The binder, a nanobody, covers a patch formed by a helix, the loop leading into it and the neighbouring strands of an ArnR1-like winged helix-turn-helix domain-containing protein from the TACK group. All structures are computed, and every outcome is a prediction from the modelled interface rather than a measurement.

Target sequence: MALKAIHIHRVYGEDMLRRSGRRTKYDIYAEILEVVRRLEPCSLTRASYGARLPVDRAKKVIEKLVSAGLLHEELINDKKRYRITGRGLEFLEVYWKMREFMVILEG

Starting binder: QVQLVESGGGLVQVGGSLRLSCVVSGSISYFGSIGWYRQAPGKRREMVADISSGGFTSYAGSVKGRFTISRDNAKKTSYLQMNNVKPEDTGVYYCRLWGSSSYWGQGTQVTVSS

Co-folded model of the target and the binder:
């Protein structure tokens, strides 16, 4: 169950995250979290680029995710860097599972 | 009312081990994510590890491979096992609970002596 669910989440979630156009706020949170997970310790600029958001928008989203405990901000060489928390990893797991159900309901 | 109590702090020699506990008491509907933070004098409080309700973990780079976070849901308790401690591990250690609200413990002092 867990391995199959994880596989389905990765394939399906990547497709959903690659869609352009109208992303919901939860799609944006998941995309930022995924970029940071892959690139941690991740700079604001790399997160902005990876999530296809202007830097000022990415900064606001990241601040919200840090406040919610989904990201953690560190100082590395006096520069801000971000890493995903365990709570953020669980958000991604839940997000992908929810998206799986939504495609079934929409389809 | 929800209360978090850290324990297990104290004096430990460089290279030694120490185990911290965070016990959550009071009426909560959801035993959510637990984070362990530390604060040295004059420094920001920083997260060293966290564990989600589903068991996902993360660690600060400075403690990876040396610290292990765990939880016992039946006891509403989180543990932080600190191995191979270093002088930079000195500080006050706090636990934090995310649930329907966010709660902090009062902290427990860890002092690493050479």
């Amino acid at each position: 169950m867990a391995l199959k669910a994880i596989h389905i989440h990765r394939v399906y979630g990547e497709d959903m995250l690659r869609r352009s156009g109208r992303r919901t706020k939860y799609d944006i949170y998941a995309e930022i979290l995924e970029v940071v997970r892959r690139l941690e310790p991740c700079s604001l600029t790399r997160a902005s680029y990876g999530a296809r958001l202007p830097v000022d928008r990415a900064k606001k989203v990241i601040e919200k995710l840090v406040s919610a405990g989904l990201l953690h901000e560190e100082l590395i060489n006096d520069k801000k860097r971000y890493r995903i928390t365990g709570r953020g990893l669980e958000f991604l797991e839940v997000y992908w599972k929810m998206r799986e159900f939504m495609v079934i309901l929409e389809g | 009312q929800v209360q978090l109590v850290e324990s297990g702090g104290g004096l430990v020699q460089v290279g030694g081990s120490l185990r911290l506990s965070c016990v959550v008491s009071g009426s909560i509907s959801y035993f959510g994510s637990i984070g362990w933070y530390r604060q040295a004098p004059g420094k920001r409080r920083e997260m060293v590890a966290d564990i989600s309700s589903g068991g996902f973990t993360s660690y600060a780079g400075s403690v990876k491979g040396r610290f292990t976070i765990s939880r016992d849901n039946a006891k509403k308790t989180s543990y932080l096992q600190m191995n191979n401690v270093k002088p930079e591990d000195t500080g006050v250690y706090y636990c934090r609970l995310w649930g329907s609200s966010s709660y902090w413990g009062q902290g427990t002092q860890v002092t690493v002596s050479s």

Numbering is sequential along each chain and follows no antibody scheme. At the start, the binder's CDR2 lies along the target from Arg83 to Glu93, CDR1 and CDR3 meet target Arg87, and the framework reaches the strand around target His72. Each variant edits the working design, the best binder up to that point.

## Variant 1: Ser58Met

Binder Ser58 rests against target Thr85 and hydrogen-bonds to Arg83 and the Gly86 backbone. Ser58Met is predicted to weaken binding greatly and is dropped. The binder cannot be placed reliably, so contacts offer no explanation, though the loss of the hydroxyl may go uncompensated in this background.

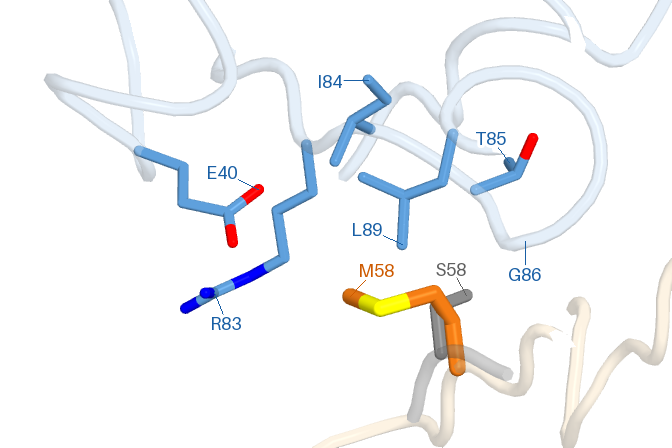
Ser58Met near target Arg83, Thr85 and Gly86, with the old side chain gray, the new one orange and target residues blue. In every panel, a dashed line is a polar contact in that particular model; some don't hold up in repeat predictions, and the text doesn't count them.

## Variant 2: Gly54Arg

Binder Gly54 hydrogen-bonds through its backbone to target Glu90. Swapped into the working design, Gly54Arg leaves predicted binding about the same and is not adopted. The arginine keeps the backbone bond, lies against target Glu90 and Glu93, and forms a salt bridge with the latter. Binder Lys64 also comes close to target Arg83, and their like charges may offset any gain.

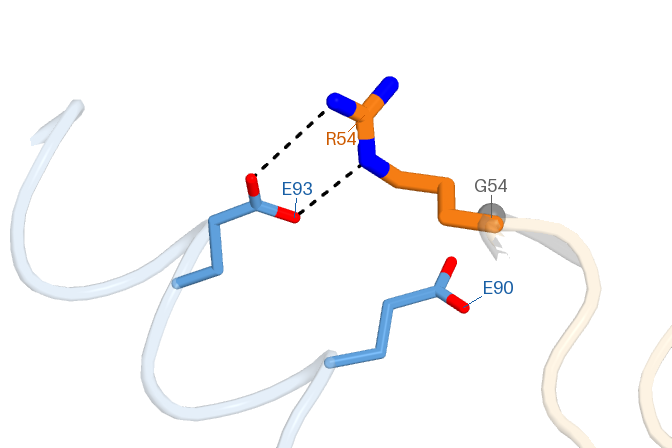
Gly54Arg beside target Glu90 and Glu93.

## Variant 3: Trp98Gln

Trp98, in CDR3, presses against target Gly69 and Arg87. The binder bearing Trp98Gln is expected to stick to the target far worse than the working design, so tryptophan stays. Gln98 makes a backbone hydrogen bond to target Arg87 but loses the packing. Elsewhere, binder Ser58 gains a bond to the target Ile84 backbone, and binder Arg44 loses its salt bridge with target Glu73. The added hydrogen bonds apparently cannot replace the broad indole surface.

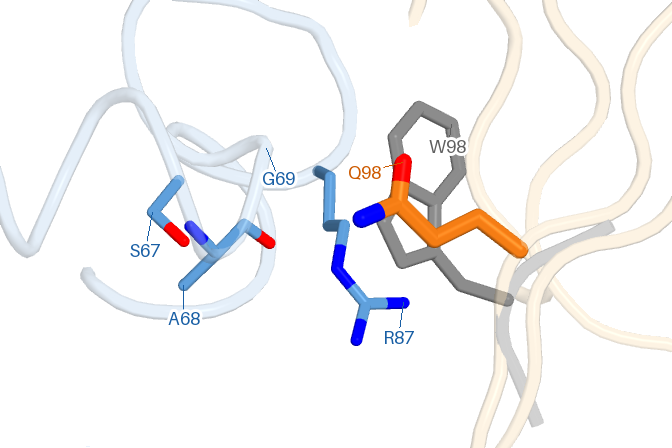
Trp98Gln near target Ala68, Gly69 and Arg87.

## Variant 4: Ser33Met, Phe56Gly, Thr57Ser

Binder Ser33 contacts target Arg87, Phe56 covers target Gly86, Leu89, Glu90 and Glu93, and Thr57 grazes target Gly86 and Leu89. With Ser33Met, Phe56Gly and Thr57Ser, the binder is predicted to engage the target far less tightly than the working design does, and the set is discarded. No dependable arrangement emerges. Stripping the ring from the target helix is a plausible cause, but it is not tested alone.

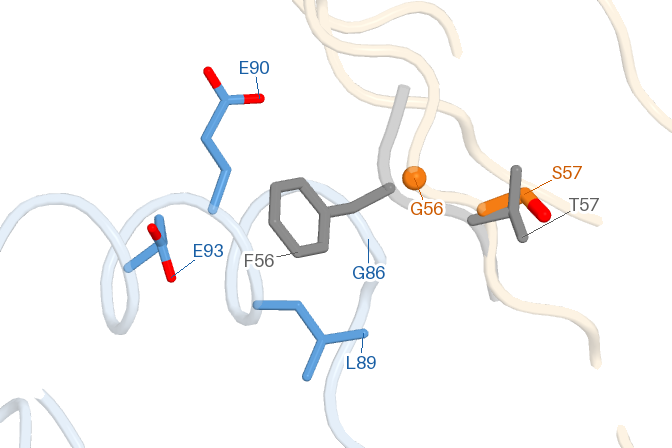
Phe56Gly and Thr57Ser laid onto the earlier design's pose, near target Gly86, Leu89, Glu90 and Glu93.

## Variant 5: Ser53Gly

Binder Ser53 hydrogen-bonds to target Glu90 through both backbone and side chain. Applied to the working design, Ser53Gly disfavors predicted binding and is rejected. Only the backbone bond survives, which suggests that the hydroxyl helps hold the carboxylate. Glycine may also loosen the loop.

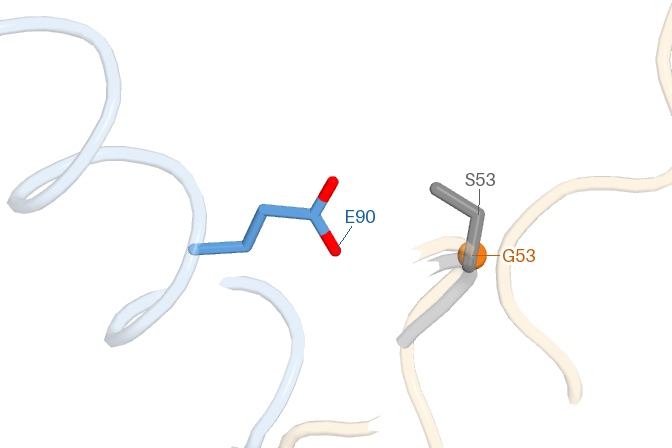
Ser53Gly beside target Glu90.

## Variant 6: Ser52Arg, Gly54Arg, Ser58Thr

Binder Ser52 and the Gly54 backbone hydrogen-bond to target Glu90, while Ser58 meets target Arg83, Thr85 and Gly86. For computed binding, the combination of Ser52Arg, Gly54Arg and Ser58Thr is strongly detrimental, and it is set aside. The binder's position becomes uncertain. Since Gly54Arg alone is neutral, suspicion falls on the other edits; arginine at 52, for instance, may crowd the loop around target Glu90 despite its complementary charge.

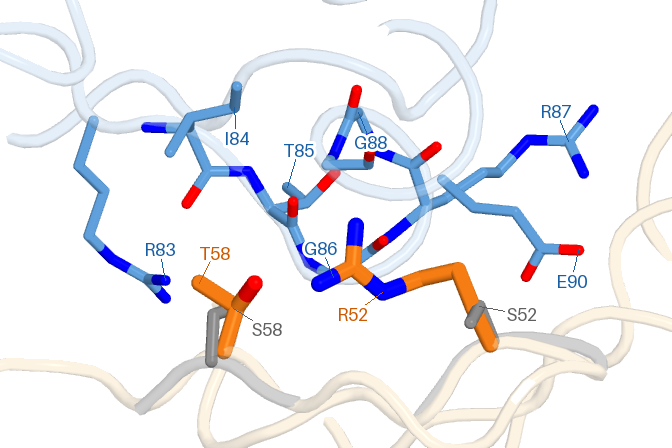
Ser52Arg and Ser58Thr laid onto the earlier design's pose, along target Arg83 through Glu90.

## Variant 7: Phe56Trp

Binder Phe56 lies across target Gly86, Leu89, Glu90 and Glu93. Phe56Trp has essentially no effect on predicted binding, and phenylalanine is retained. The indole keeps those contacts and adds a hydrogen bond to target Glu93. The site seems to accept a larger ring, while the new bond may do little more than replace one to water.

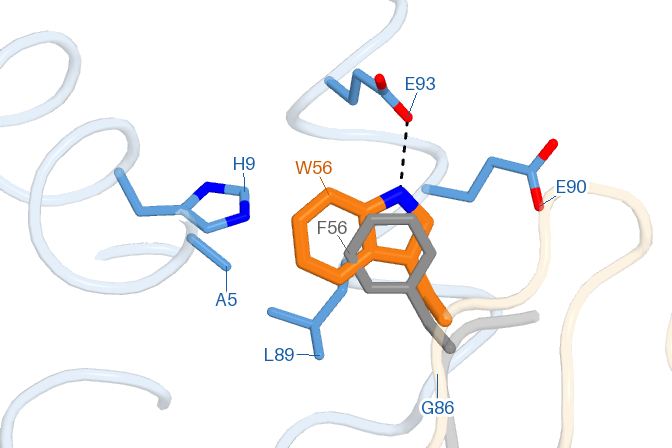
Phe56Trp against target Gly86, Leu89, Glu90 and Glu93.

## Variant 8: Ser33Gln, Asp50Thr, Ser52Trp

Binder Asp50 sits against target Thr85 and hydrogen-bonds to the backbone of Gly86 and Arg87. Binder Ser33 and Ser52 contact target Arg87 and Glu90, respectively. Introduced together, Ser33Gln, Asp50Thr and Ser52Trp severely impair modelled binding and are dropped. No reliable complex results. Aspartate suits the free backbone amides at the start of a helix, so its loss could matter, as could the added bulk at 33 and 52.

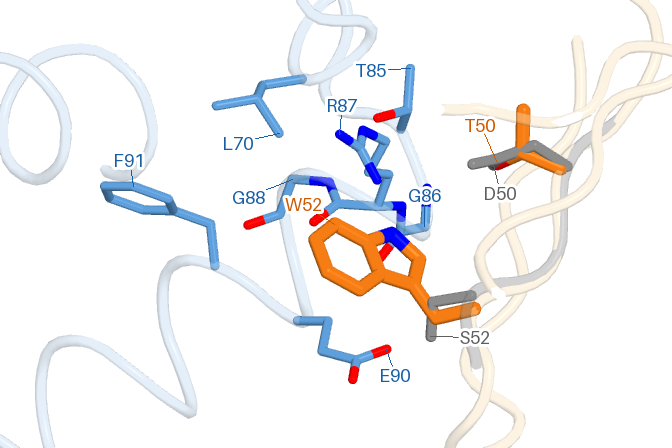
Ser52Trp and Asp50Thr laid onto the earlier design's pose, near target Thr85, Gly86, Arg87 and Glu90.

## Variant 9: Tyr30Arg, Gly54Arg, Ser58Met

Tyr30, in CDR1, has no persistent target contact; binder Gly54 bonds to target Glu90, and Ser58 to target Arg83 and Gly86. The binder bearing Tyr30Arg, Gly54Arg and Ser58Met is predicted to stick better than the working design and replaces it.

Arg30 forms a salt bridge with target Glu90, and Arg54 with target Glu93. Met58 trades the serine's hydrogen bonds for packing against target His72, Ile84 and Thr85. In the framework, Gly61 gains a backbone bond to target Glu74, while Met47 no longer leans on target His72. Alone, Ser58Met is very harmful and Gly54Arg neutral, so the edits appear to depend on one another. Perhaps the salt bridges steady a pose in which methionine fits, but no single edit can be credited.

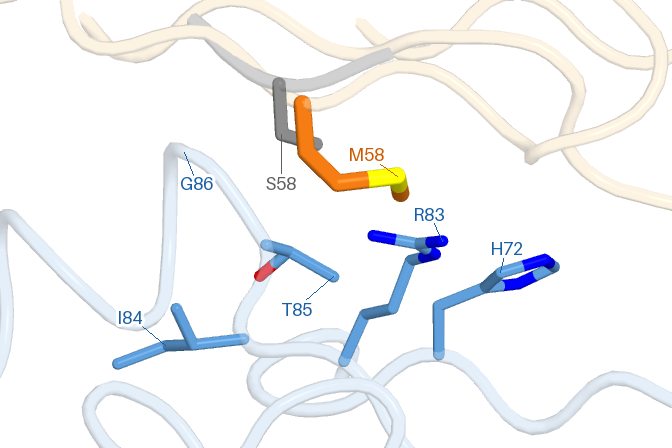
Ser58Met near target His72, Arg83, Ile84 and Thr85.

## Variant 10: Gly99Leu

Gly99, in CDR3, makes no lasting contact with the target. The binder bearing Gly99Leu is computed to engage the target more tightly than the working design does, and the edit is carried forward. Leu99 only brushes target Arg87, so contacts hardly explain the gain. Replacing glycine might stiffen the loop beside binder Trp98.

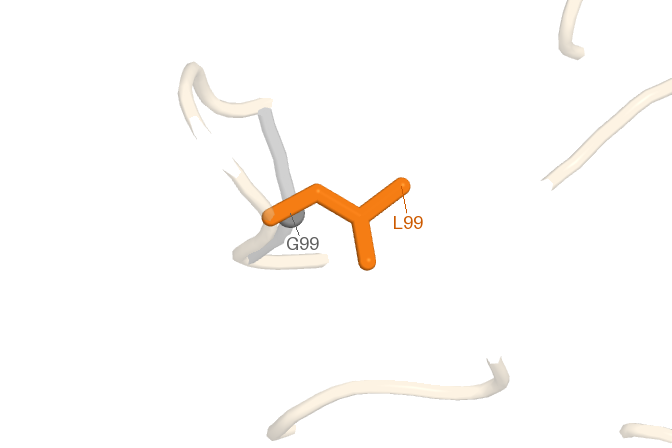
Gly99Leu, with no target residue close enough to be drawn.

## Variant 11: Ser52Asn, Arg54Glu, Leu99Arg

Binder Ser52 bonds to target Glu90, Arg54 pairs with target Glu93 while lying near Lys97, and Leu99 skims target Arg87. Applied to the working design, Ser52Asn, Arg54Glu and Leu99Arg strongly disfavor predicted binding and are rejected. The binder finds no well-defined position. Glu54 would face the target's glutamates and Arg99 its Arg87, so repulsion may compound the loss of the serine.

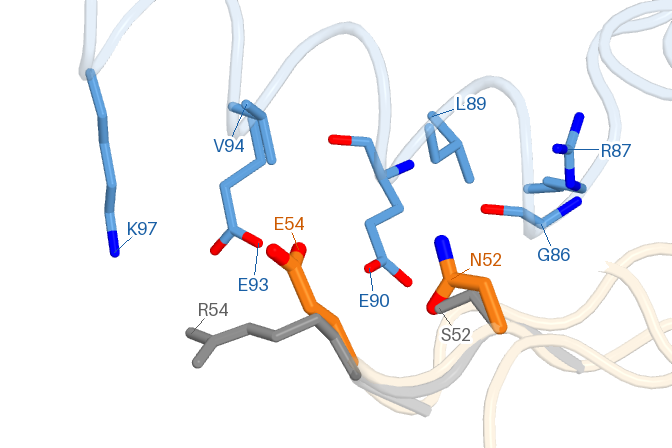
Arg54Glu and Ser52Asn laid onto the earlier design's pose, near target Glu90, Glu93 and Lys97.

## Variant 12: Ser33Asp, Phe56Leu, Trp98Met

Binder Ser33 touches target Arg87, Phe56 covers the target helix, and Trp98 now rests on target Ala68, Gly69 and Arg87. As far as predicted binding goes, Ser33Asp, Phe56Leu and Trp98Met are together highly detrimental, and none is kept. The modelled placement is unreliable. Aliphatic side chains may be poor substitutes for two flat rings, although the new aspartate could also contribute.

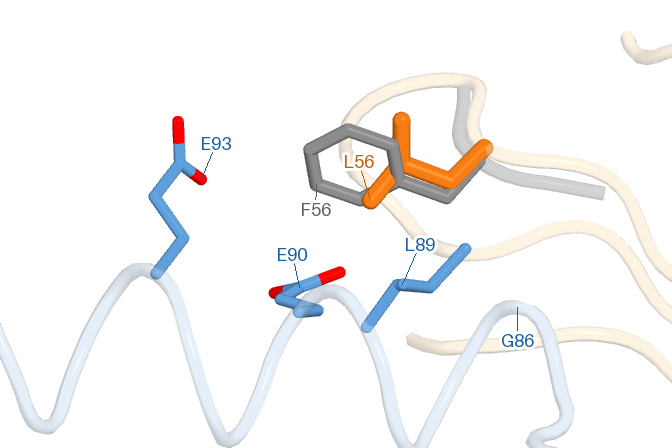
Phe56Leu laid onto the earlier design's pose, against target Gly86, Leu89, Glu90 and Glu93.

## Variant 13: Ser52Asn, Phe56Glu

Binder Ser52 and Phe56 both contact target Glu90, and the ring also reaches Gly86, Leu89 and Glu93. Ser52Asn with Phe56Glu greatly weakens computed binding, leaving the working design unchanged. The binder adopts a different pose, with Asn52 grazing target Arg37 and Glu40, and Glu56 touching target Leu89 near the like-charged Glu40. Either edit could disrupt the original fit around the acidic helix.

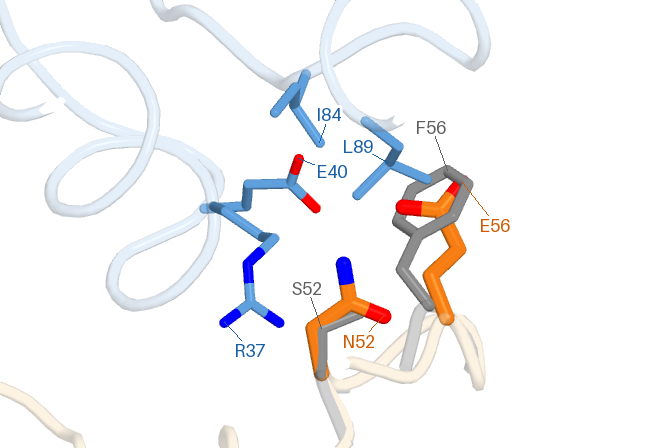
Phe56Glu and Ser52Asn near target Arg37, Glu40 and Leu89, with the old binder laid onto the new pose.

## Variant 14: Ser53Gln, Phe56His, Trp98Phe

Binder Ser53 bonds to target Glu90, Phe56 lies on the same helix, and Trp98 meets target Ala68, Gly69 and Arg87. Swapped into the working design, Ser53Gln, Phe56His and Trp98Phe are predicted to impair binding sharply and are discarded. No trustworthy pose is obtained. Keeping rings at 56 and 98 is not sufficient here; their smaller size or the lost hydroxyl may be responsible.

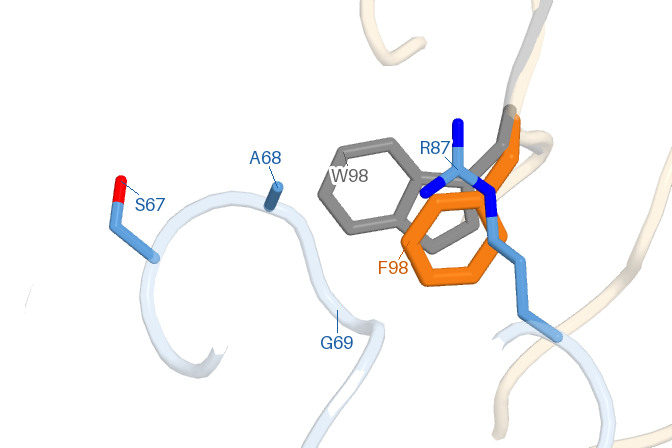
Trp98Phe laid onto the earlier design's pose, near target Ala68, Gly69 and Arg87.

## Variant 15: Ser52Asn, Phe56Ile, Leu99Phe

Binder Ser52 bonds to target Glu90, Phe56 spans the helix from target Gly86 to Glu93, and Leu99 just reaches target Arg87. With Ser52Asn, Phe56Ile and Leu99Phe, the binder is expected to stick far worse than the working design, which stands. In an altered pose, Asn52 bonds to target Glu40 and the Arg37 backbone, Ile56 retains only target Leu89, and Phe99 brushes target Leu39 and Arg46. These contacts apparently cannot make up for the lost hold on the helix.

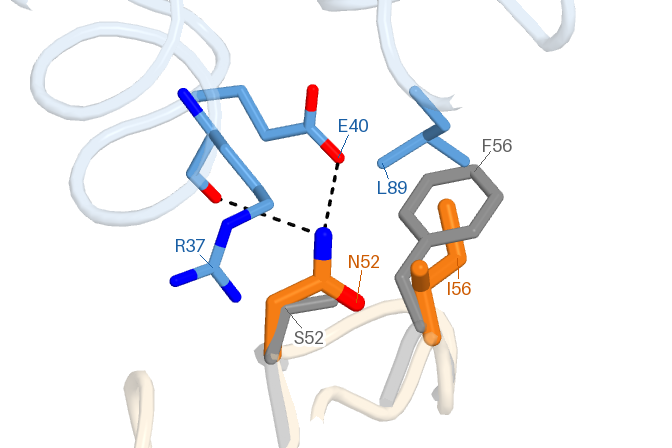
Phe56Ile and Ser52Asn near target Arg37, Glu40 and Leu89, with the old binder laid onto the new pose.

## Variant 16: Asp50Thr, Ser52His, Tyr59Glu

Binder Asp50 bonds to the backbone of target Gly86 and Arg87, Ser52 holds target Glu90, and Tyr59 lightly contacts target Arg83. The binder bearing Asp50Thr, Ser52His and Tyr59Glu is predicted to engage far less tightly than the working design does and is dropped. Its placement is unresolved. As in variant 8, positions 50 and 52 change together, probably removing two polar anchors at once.

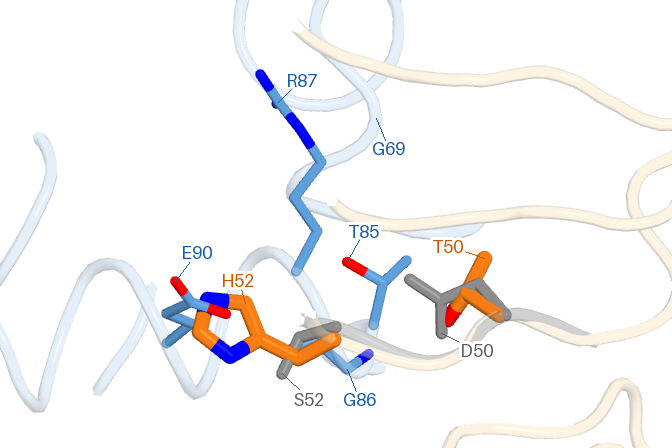
Ser52His and Asp50Thr laid onto the earlier design's pose, near target Thr85, Gly86, Arg87 and Glu90.

## Variant 17: Ser52Asp

Binder Ser52 sits against target Glu90 and hydrogen-bonds to it. Applied alone, Ser52Asp strongly disfavors modelled binding, and serine stays. The pose changes, leaving Asp52 in only marginal contact with target Arg38. Replacing a hydrogen-bond donor with a carboxylate probably repels target Glu90. Every variant that replaces Ser52 fares far worse, consistent with a need for a small hydroxyl, though only this one isolates the position.

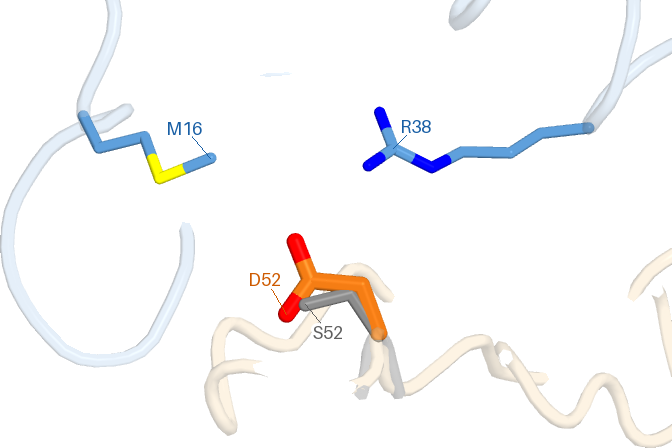
Ser52Asp near target Met16 and Arg38, with the old binder laid onto the new pose.

## Variant 18: Phe56Tyr, Tyr59Ile

Binder Phe56 covers target Gly86, Leu89, Glu90 and Glu93, and Tyr59 grazes target Arg83. For predicted binding, Phe56Tyr with Tyr59Ile is beneficial, and both edits are kept. Tyr56 preserves the ring's contacts, reaches target Met1 and hydrogen-bonds to target Glu93, while Ile59 still only skims target Arg83. The contacts point to Tyr56, but the edits are not separated, and tryptophan makes a similar bond without benefit.

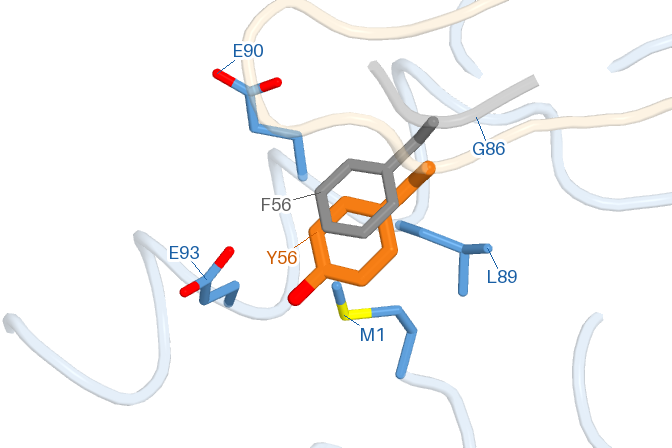
Phe56Tyr against target Met1, Gly86, Leu89, Glu90 and Glu93.

## The final design and the target's preferences

The best design is variant 18, which carries Tyr30Arg, Gly54Arg, Phe56Tyr, Ser58Met, Tyr59Ile and Gly99Leu. It is predicted to bind far better than the starting binder, with a confidently modelled interface.

Final binder: QVQLVESGGGLVQVGGSLRLSCVVSGSISRFGSIGWYRQAPGKRREMVADISSRGYTMIAGSVKGRFTISRDNAKKTSYLQMNNVKPEDTGVYYCRLWLSSSYWGQGTQVTVSS

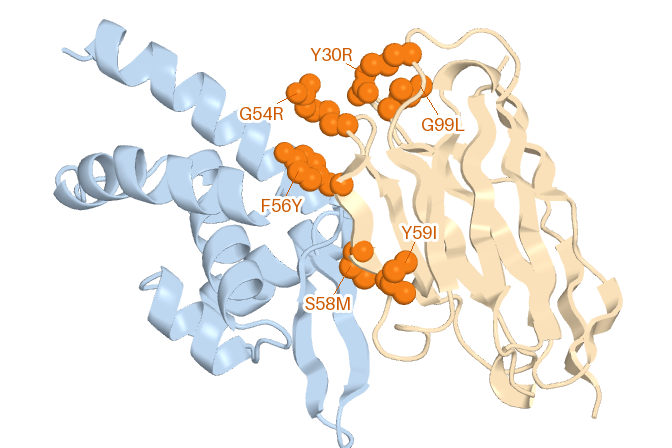
The final complex, with the target pale blue, the binder pale orange and side chains that differ from the start as orange spheres.

The predictions favor a compact polar core in CDR2: Asp50 against the target backbone at Gly86 and Arg87, and the small hydroxyls of Ser52 and Ser53 on target Glu90. The serines are tested individually, whereas the case for Asp50 rests on contacts and combined edits. Large aromatic side chains flank this core, with tryptophan at 98 against target Gly69 and Arg87, and tyrosine, phenylalanine or tryptophan at 56 along the helix.

Around these, the predictions favor arginines at 30 and 54 together with methionine at 58. Arg54 pairs with target Glu93 and Met58 lies on the target's strands, although the Arg30 salt bridge is not among the final contacts. Leucine is preferred to glycine at 99 despite little direct contact. The predictions argue against acidic residues facing target Glu90 and Glu93, bulk at 52, loss of the hydroxyl at 53, smaller or nonaromatic side chains at 56 and 98, and methionine at 58 without its accompanying edits.